Side-chain swaps in a minibinder against Kocuria serine acetyltransferase

The site on Kocuria serine acetyltransferase poses a problem of mixed chemistry. Its helices display mostly aliphatic side chains, interspersed with polar and basic ones, so a binder must cover nonpolar surface without stranding polar groups away from water or a partner.

Target sequence: MAASTRPSVLADARAIAAADPAGQGTAATLLSYPGLHAVAAHRLAHRLWSTRWGKPGAQAIATASAKVTGITIHPGAVIGHRLFIDHGSEVVIGETSVIGDDVTIYQGASFVGDGTPGRRHALVGDGVLIGSGAKVIGPVTLGPRARIGAGAVVTHDVPADTTVVGINE

Starting binder, 72 residues: SELEEFEIEAKIYMMVMQEFYKKLFKRLERIGLGSPAKEAVELRKLLKMFEIFMKGLEKVIVEVHEMVEANQ

In silico complex, binder last:
Amino acid sequence: MAASTRPSVLADARAIAAADPAGQGTAATLLSYPGLHAVAAHRLAHRLWSTRWGKPGAQAIATASAKVTGITIHPGAVIGHRLFIDHGSEVVIGETSVIGDDVTIYQGASFVGDGTPGRRHALVGDGVLIGSGAKVIGPVTLGPRARIGAGAVVTHDVPADTTVVGINE
Amino acid sequence: SELEEFEIEAKIYMMVMQEFYKKLFKRLERIGLGSPAKEAVELRKLLKMFEIFMKGLEKVIVEVHEMVEANQ
């Protein structure tokens, strides 16, 4: 069955639980993964961020999540279905990031703004994998199913189905 | 149903908010509940905002649950 048109925390938890060979179930998965806690908190914060009067509450949720999980997601970031943040610590997702469906992000990876007004963070296609410690800098586009190697520094667009290692200039 | 899924999702959000509250409260306890330290001031503000938000969310969950029961 097709998923809802809006990303949901229930669908995120189910997707992660289904992929886990241990078969822990949805409730156990939610309790086990700080990355899922951070994404759940973000979905709530993002809904508040979009309202006229909800921004202080959105910021409070994001601040609390960062303190508890070590994962910083700005409430303004747009995140598609089934984002998986594995080993979660020190992940940063900036305000103007747009992340598609089925993206995987490993610990220490970050989407860093370049300081310009407006869009200053990455547009991340569906199925992209971001290796541990990778830095994606500025408003680059990562094509669907691109693979960003651990420790890579990306400053230019990456085509679909392409693997990048080292410094992408 | 959409209403039943909304109820479940709201409960998941509540569970996450309660877990964050508990961990933030433990951190404040380590510093000192009435401490004037900058971090303690920030934690007390966050905890207060979470208390208000969770009370509001609880009312929504109860109200939605009653709607689900009435629709059965």
């Amino acid at each position: 069955m097709a998923a809802s048109t809006r990303p949901s925390v229930l669908a995120d938890a189910r997707a992660i639980a289904a992929a886990d060979p241990a078969g822990q179930g949805t409730a156990a998965t939610l309790l086990s993964y700080p990355g899922l806690h951070a994404v759940a908190a973000h979905r709530l914060a993002h809904r508040l961020w979009s309202t006229r009067w909800g921004k202080p509450g959105a910021q409070a949720i994001a601040t609390a999540s960062a303190k508890v999980t070590g994962i910083t997601i700005h409430p303004g970031a747009v995140i598609g279905h089934r984002l998986f943040i594995d080993h979660g610590s020190e992940v940063v997702i900036g305000e103007t990031s747009v992340i598609g469906d089925d993206v995987t992000i490993y610990q220490g990876a970050s989407f860093v703004g370049d300081g310009t007004p407006g869009r200053r963070h990455a547009l991340v296609g569906d199925g992209v994998l971001i290796g541990s410690g990778a830095k994606v800098i500025g408003p680059v586009t990562l094509g669907p199913r691109a693979r960003i190697g651990a420790g890579a520094v990306v400053t230019h667009d990456v085509p679909a189905d392409t693997t990048v290692v080292g410094i992408n200039e | 149903s959409e209403l039943e899924e909304f109820e479940i999702e709201a409960k998941i959000y509540m569970m996450v908010m309660q877990e964050f509250y508990k961990k933030l409260f433990k951190r404040l306890e380590r510093i000192g509940l009435g401490s004037p330290a900058k971090e303690a001031v920030e934690l007390r503000k966050l905890l207060k905002m979470f208390e208000i938000f969770m009370k509001g969310l609880e009312k929504v969950i109860v109200e939605v649950h009653e709607m689900v029961e009435a629709n059965q």

Binder helix 1 runs from target Val9 and Leu10, past Ala41 and Leu44, to Lys67 and Val68. Helix 2 lies mainly against the target stretch from Ala60 to Lys67. All structures here are predicted, and all outcomes are computed from them rather than measured. Each mutant is made from and compared with the template, the best design up to that point, and swaps always refer to binder positions.

(1) E9D, in helix 1, ranks about level with the template, which is retained. Glu9 hydrogen-bonds to target Ser8 and lies against Val9 and Leu10. The shorter Asp9 still touches target Val9 and forms a hydrogen bond with the backbone of Leu10. Either carboxylate apparently finds a donor near the start of this target helix.

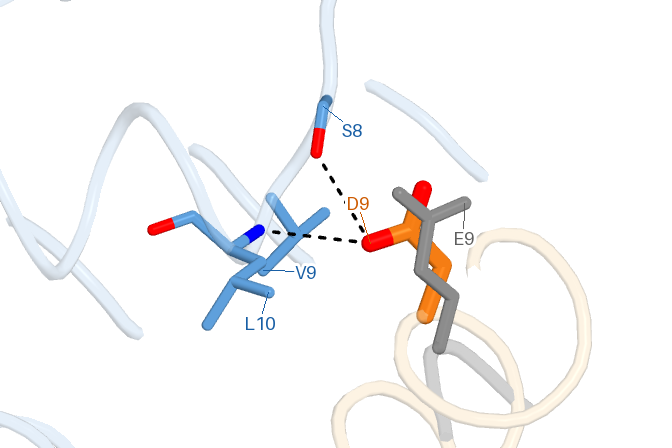
E9D beside target Ser8, Val9 and Leu10, with the old side chain in gray, the new one in orange and target residues in blue. The close-ups each come from a single predicted structure, whose polar contacts are dashed; some don't hold up in repeat predictions, and the text doesn't count them.

(2) Y13T, in helix 1, is predicted to bind worse and is dropped. The tyrosine ring spans target Val9, Ala40 and Leu44, whereas threonine reaches only Leu44. Binder Glu9 gains contact with target Ser8 and hydrogen bonds to the backbone of Val9 and Leu10, but these seem not to repay the lost nonpolar coverage.

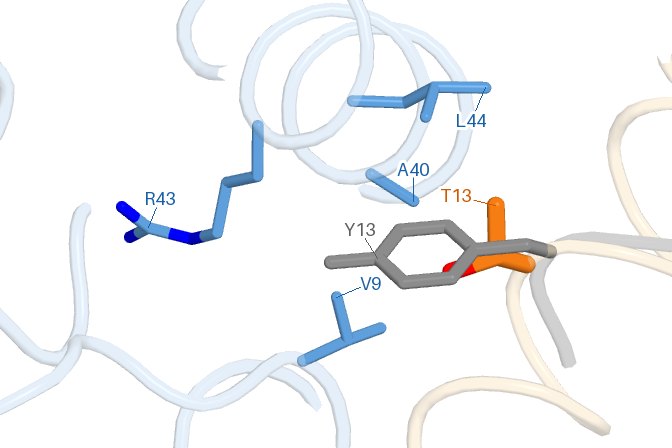
Y13T with target Val9, Ala40, Arg43 and Leu44.

(3) I12L+L46F ranks far lower, and the template stands. Ile12 in helix 1 ordinarily nestles against target Val9, Leu10 and Leu30, while Leu46 in helix 2 meets target Ala60, Thr63 and Lys67. The mutant cannot be placed reliably on the target. Altered branching at position 12 or a bulky ring at 46 could spoil the fit, but their effects cannot be separated.

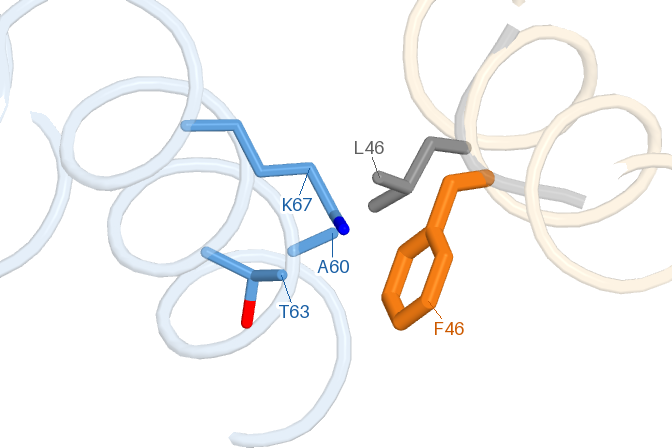
L46F, overlaid on the template's pose, with target Ala60, Thr63 and Lys67.

(4) E9A is predicted to destabilize the complex severely and is discarded. No dependable binding arrangement emerges. Alanine's methyl group cannot reproduce the hydrogen bond from Glu9 to target Ser8, and since aspartate is tolerated, losing the carboxylate probably matters more than losing length.

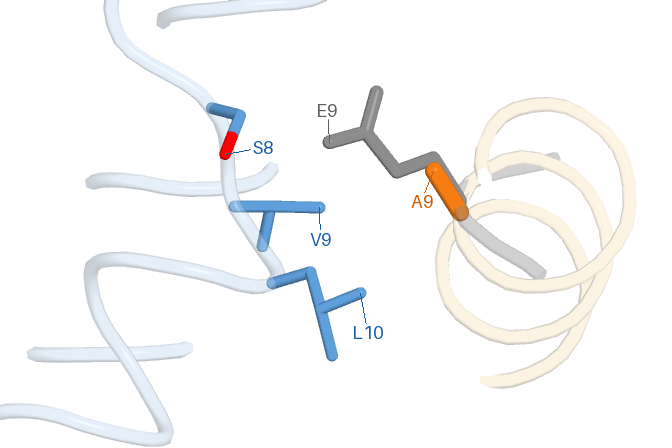
E9A, overlaid on the template's pose, with target Ser8, Val9 and Leu10.

(5) With F20H, in helix 1, the design is predicted to bind far worse, so Phe20 stays. Its ring sits among target His37, Ala41, Ala64, Ser65, Val68 and Thr69, bridging two helical segments. The mutant's placement is uncertain, but the smaller, more polar imidazole is plausibly costlier to bury here.

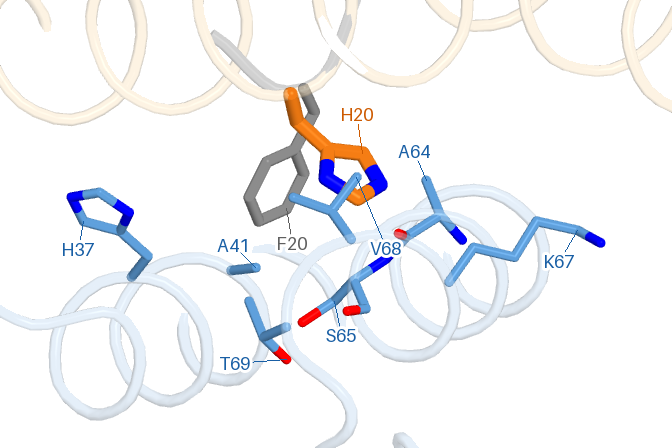
F20H, overlaid on the template's pose, with target residues including His37, Ala41, Ala64 and Val68.

(6) K23F, in helix 1, ranks much lower and is not kept. Lys23 rests against target Val68, a neighbor that might seem to suit phenylalanine, yet the mutant yields no trustworthy model of the complex. A rigid ring may fit poorly where a flexible, charged chain is accommodated, although no contacts establish this.

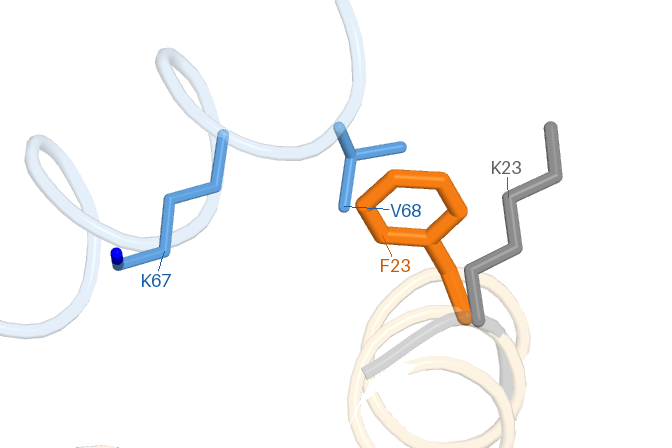
K23F, overlaid on the template's pose, with target Lys67 and Val68.

(7) E19M+F50L is predicted to bind better and becomes the template. In helix 1, Glu19 has no consistent partner, whereas Met19 leans on target His37. In helix 2, Leu50 keeps the contact of Phe50 with target Ala64 but gives up Ile61. Binder Leu46 also reaches target Ala64, and binder Glu42 loses its salt bridge to target Lys67. Added methionine packing or an easier fit for helix 2 could explain the gain, but neither swap is tested alone.

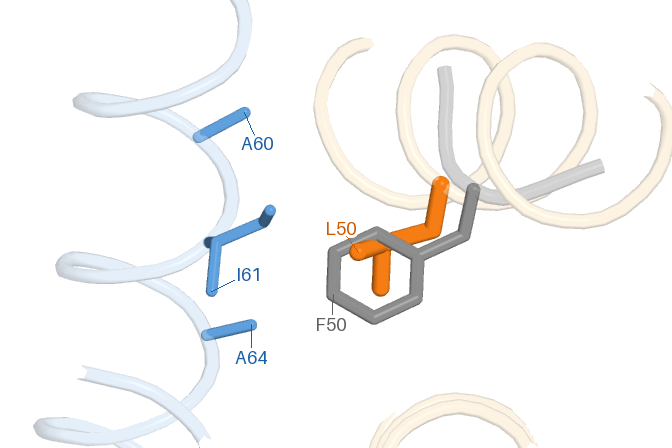
F50L with target Ala60, Ile61 and Ala64.

(8) L50M leaves the ranking essentially unchanged, and Leu50 remains. Both side chains touch target Ala64, suggesting that either medium-sized nonpolar residue can cover this spot. Elsewhere, binder Ile8 loses contact with target Leu10 at no evident cost.

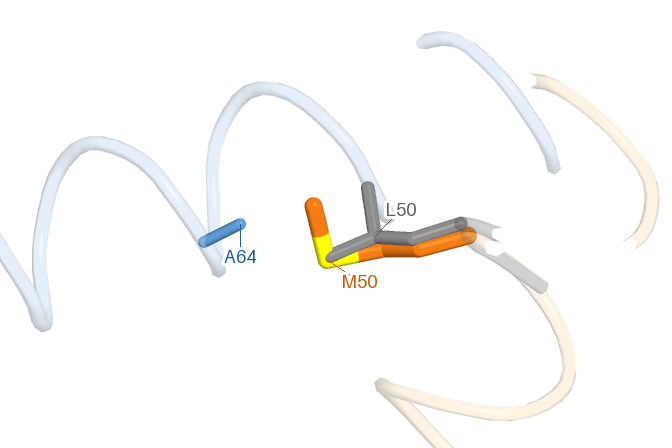
L50M beside target Ala64.

(9) F20M+R27E, both in helix 1, is predicted to destabilize the complex greatly and is set aside. Met20 retains target Ala41, Ala64, Ser65 and Val68 but misses His37 and Thr69. Arg27 donates a hydrogen bond to the backbone of target Lys67, which glutamate cannot do, and Glu27 finds no lasting partner. Binder Met17 and Leu46 also lose target Ala41 and Ala64, respectively. Either swap, or both, may be responsible.

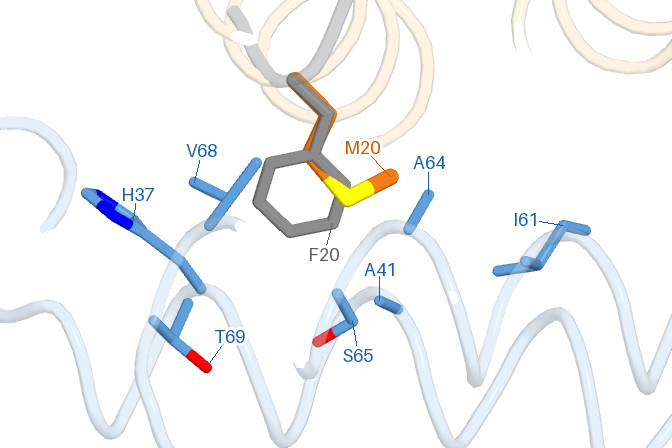
F20M with target His37, Ala41, Ile61, Ala64, Ser65, Val68 and Thr69.

(10) I8L, in helix 1, is predicted to bind about as well as the template, which keeps Ile8. Each isomer lies against target Leu10, so this nonpolar contact appears insensitive to where the side chain branches.

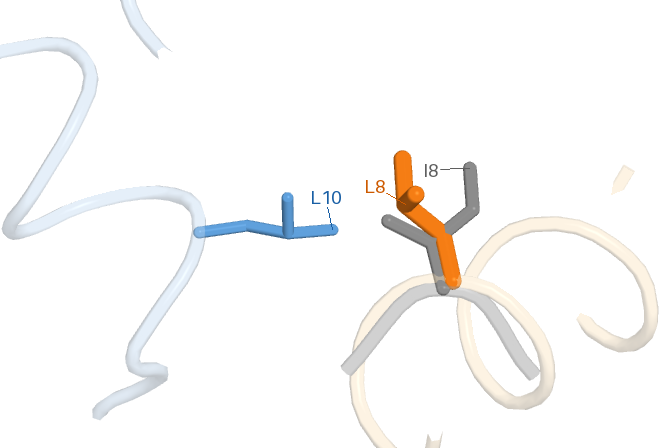
I8L beside target Leu10.

(11) F20V ranks far lower and is rejected. The binder adopts a different placement, with Val20 against target Gly57 and Ile61, away from the phenylalanine's seat between target His37 and Val68. Valine is nonpolar but probably too short to fill that space. Taken together, the mutants at position 20 suggest a need for both bulk and nonpolar character.

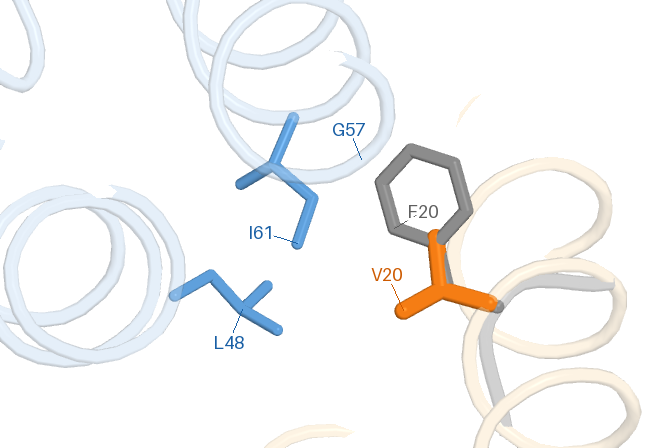
F20V, with the template overlaid on the mutant's pose, near target Leu48, Gly57 and Ile61.

(12) For E9R, predicted binding is much worse, and Glu9 is retained. The hydrogen bond to target Ser8 and the packing against Ser8 and Val9 disappear as the binder repositions, leaving Arg9 against target Lys67. Arginine is a long, positive hydrogen-bond donor. Alongside the aspartate and alanine results, this points to a preference for an acidic acceptor.

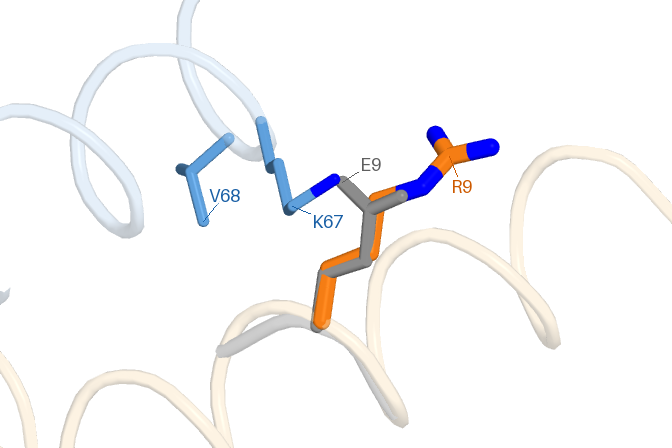
E9R, with the template overlaid on the mutant's pose, near target Lys67 and Val68.

(13) M17P, within helix 1, is predicted to destabilize the complex sharply and goes no further. Met17 covers target Ala41, Leu44 and Ile61, of which proline keeps only Leu44. Binder Val16 picks up target Ala41, but binder Ile8 loses target Leu10, and binder Glu9 no longer packs against target Ser8 and Val9. Proline lacks a backbone amide hydrogen and may distort the helix, which would explain these distant losses.

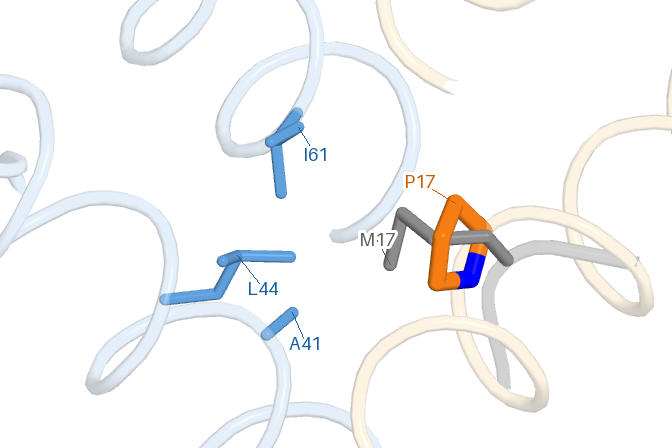
M17P with target Ala41, Leu44 and Ile61.

(14) A10L, in helix 1, ranks higher and is carried forward. Neither alanine nor leucine at this binder position touches the target consistently, so the contacts do not explain the gain. Better packing within the binder is one untested possibility.

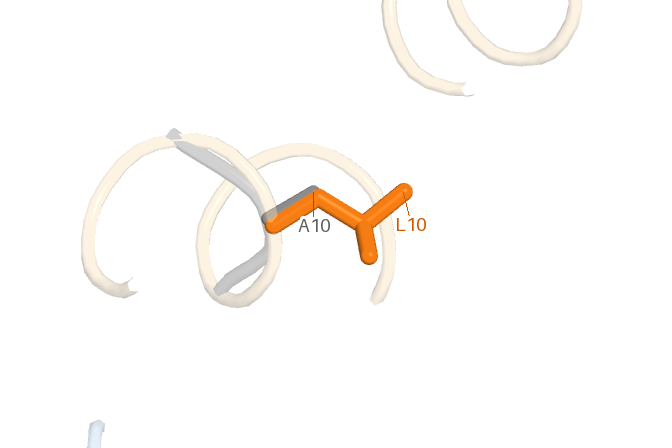
A10L, with no target residue near enough to be drawn.

(15) E5V, in helix 1, makes little difference to the ranking, and the template keeps Glu5. The glutamate lies against target Leu10 and forms a salt bridge with target Arg14, whereas valine only grazes Leu10. This ion pair near the binder's end seems to add little, perhaps because water competes for both charges.

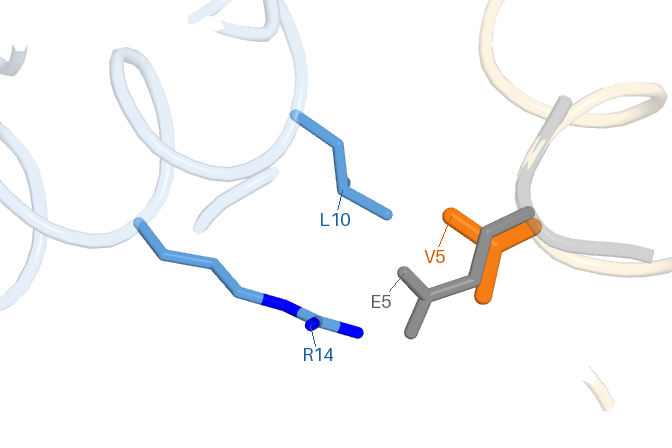
E5V with target Leu10 and Arg14.

(16) F6E, in helix 1, is predicted to stabilize the complex and joins the template. Phe6 only brushes target Arg47, while Glu6 forms a salt bridge with it. Binder Tyr13 now also rests against that arginine. Binder Glu9 exchanges its hydrogen bond to target Ser8 and its packing against Leu10 for hydrogen bonds to the backbone of target Val9 and Leu10. The benefit plausibly comes from replacing an underused ring with a complementary charge.

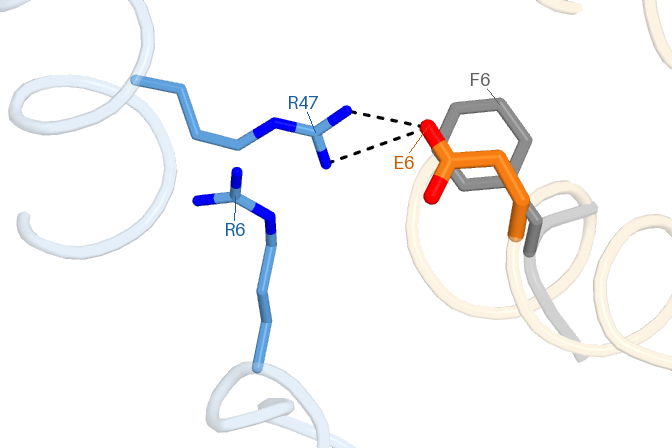
F6E with target Arg6 and Arg47.

(17) F53V, in helix 2, is predicted to bind better and is adopted. Phe53 contacts target Leu44, Leu48 and Ile61, whereas Val53 settles against target Gly57 and Ile61. Binder Tyr13 gains a hydrogen bond to target Arg47, and binder Met15 loses target Leu30. Because glycine leaves the target backbone uncovered, a compact side chain may let the helices fit more snugly.

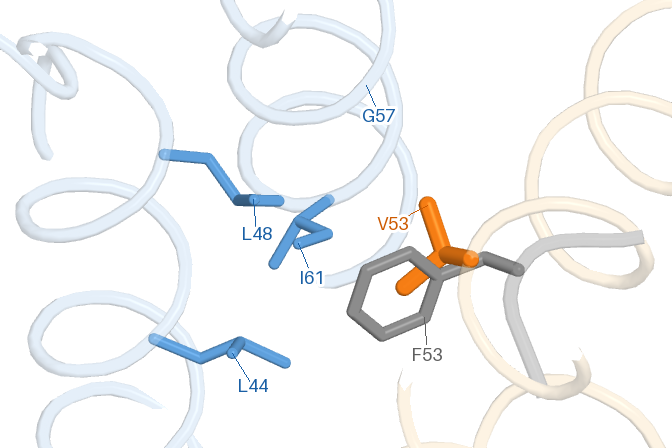
F53V with target Leu44, Leu48, Gly57 and Ile61.

The best design overall carries F6E+A10L+E19M+F50L+F53V. It ranks far higher than the starting binder, and its interface is predicted with confidence.

Final sequence: SELEEEEIELKIYMMVMQMFYKKLFKRLERIGLGSPAKEAVELRKLLKMLEIVMKGLEKVIVEVHEMVEANQ

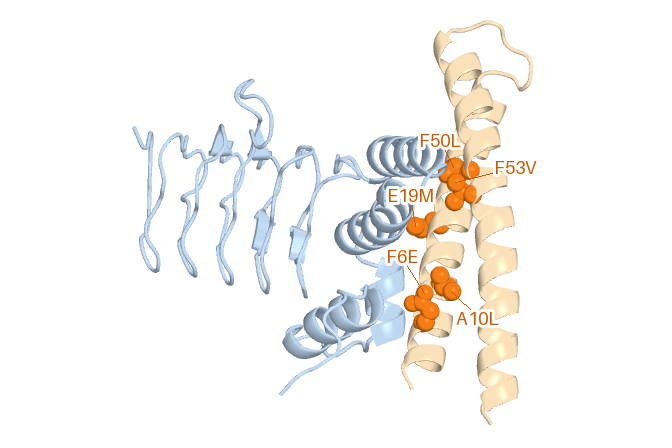
The whole final complex, with the target in pale blue, the binder in pale orange and side chains that differ from the start as orange spheres.

The predictions favor a binder whose first helix lays large, mostly nonpolar side chains across the target: Phe20 between target His37, Ala41, Ala64 and Val68, Tyr13 over target Val9, Ala40 and Leu44, and Met17 against target Ala41, Leu44 and Ile61. Binder Ile12, Met19 and Leu24 extend this surface, though their individual contributions are unresolved. On helix 2, the favored design uses moderate aliphatic residues, with Leu46 and Leu50 near target Ala64 and Val53 facing target Gly57.

Among polar groups, the predictions favor a carboxylate at binder position 9, accepting hydrogen bonds from target Ser8 or the adjoining backbone, and Glu6 opposite target Arg47. Binder Arg27 and Glu42 engage target Lys67 at the other end. Leucine is preferred to alanine at binder position 10 for reasons the contacts leave open, while positions 5, 8 and 50 tolerate the single swaps tried. The changes to avoid, on these predictions, are removing or reversing the charge at position 9, shrinking Tyr13, making position 20 smaller or more polar, putting proline at 17, and replacing Lys23 with phenylalanine.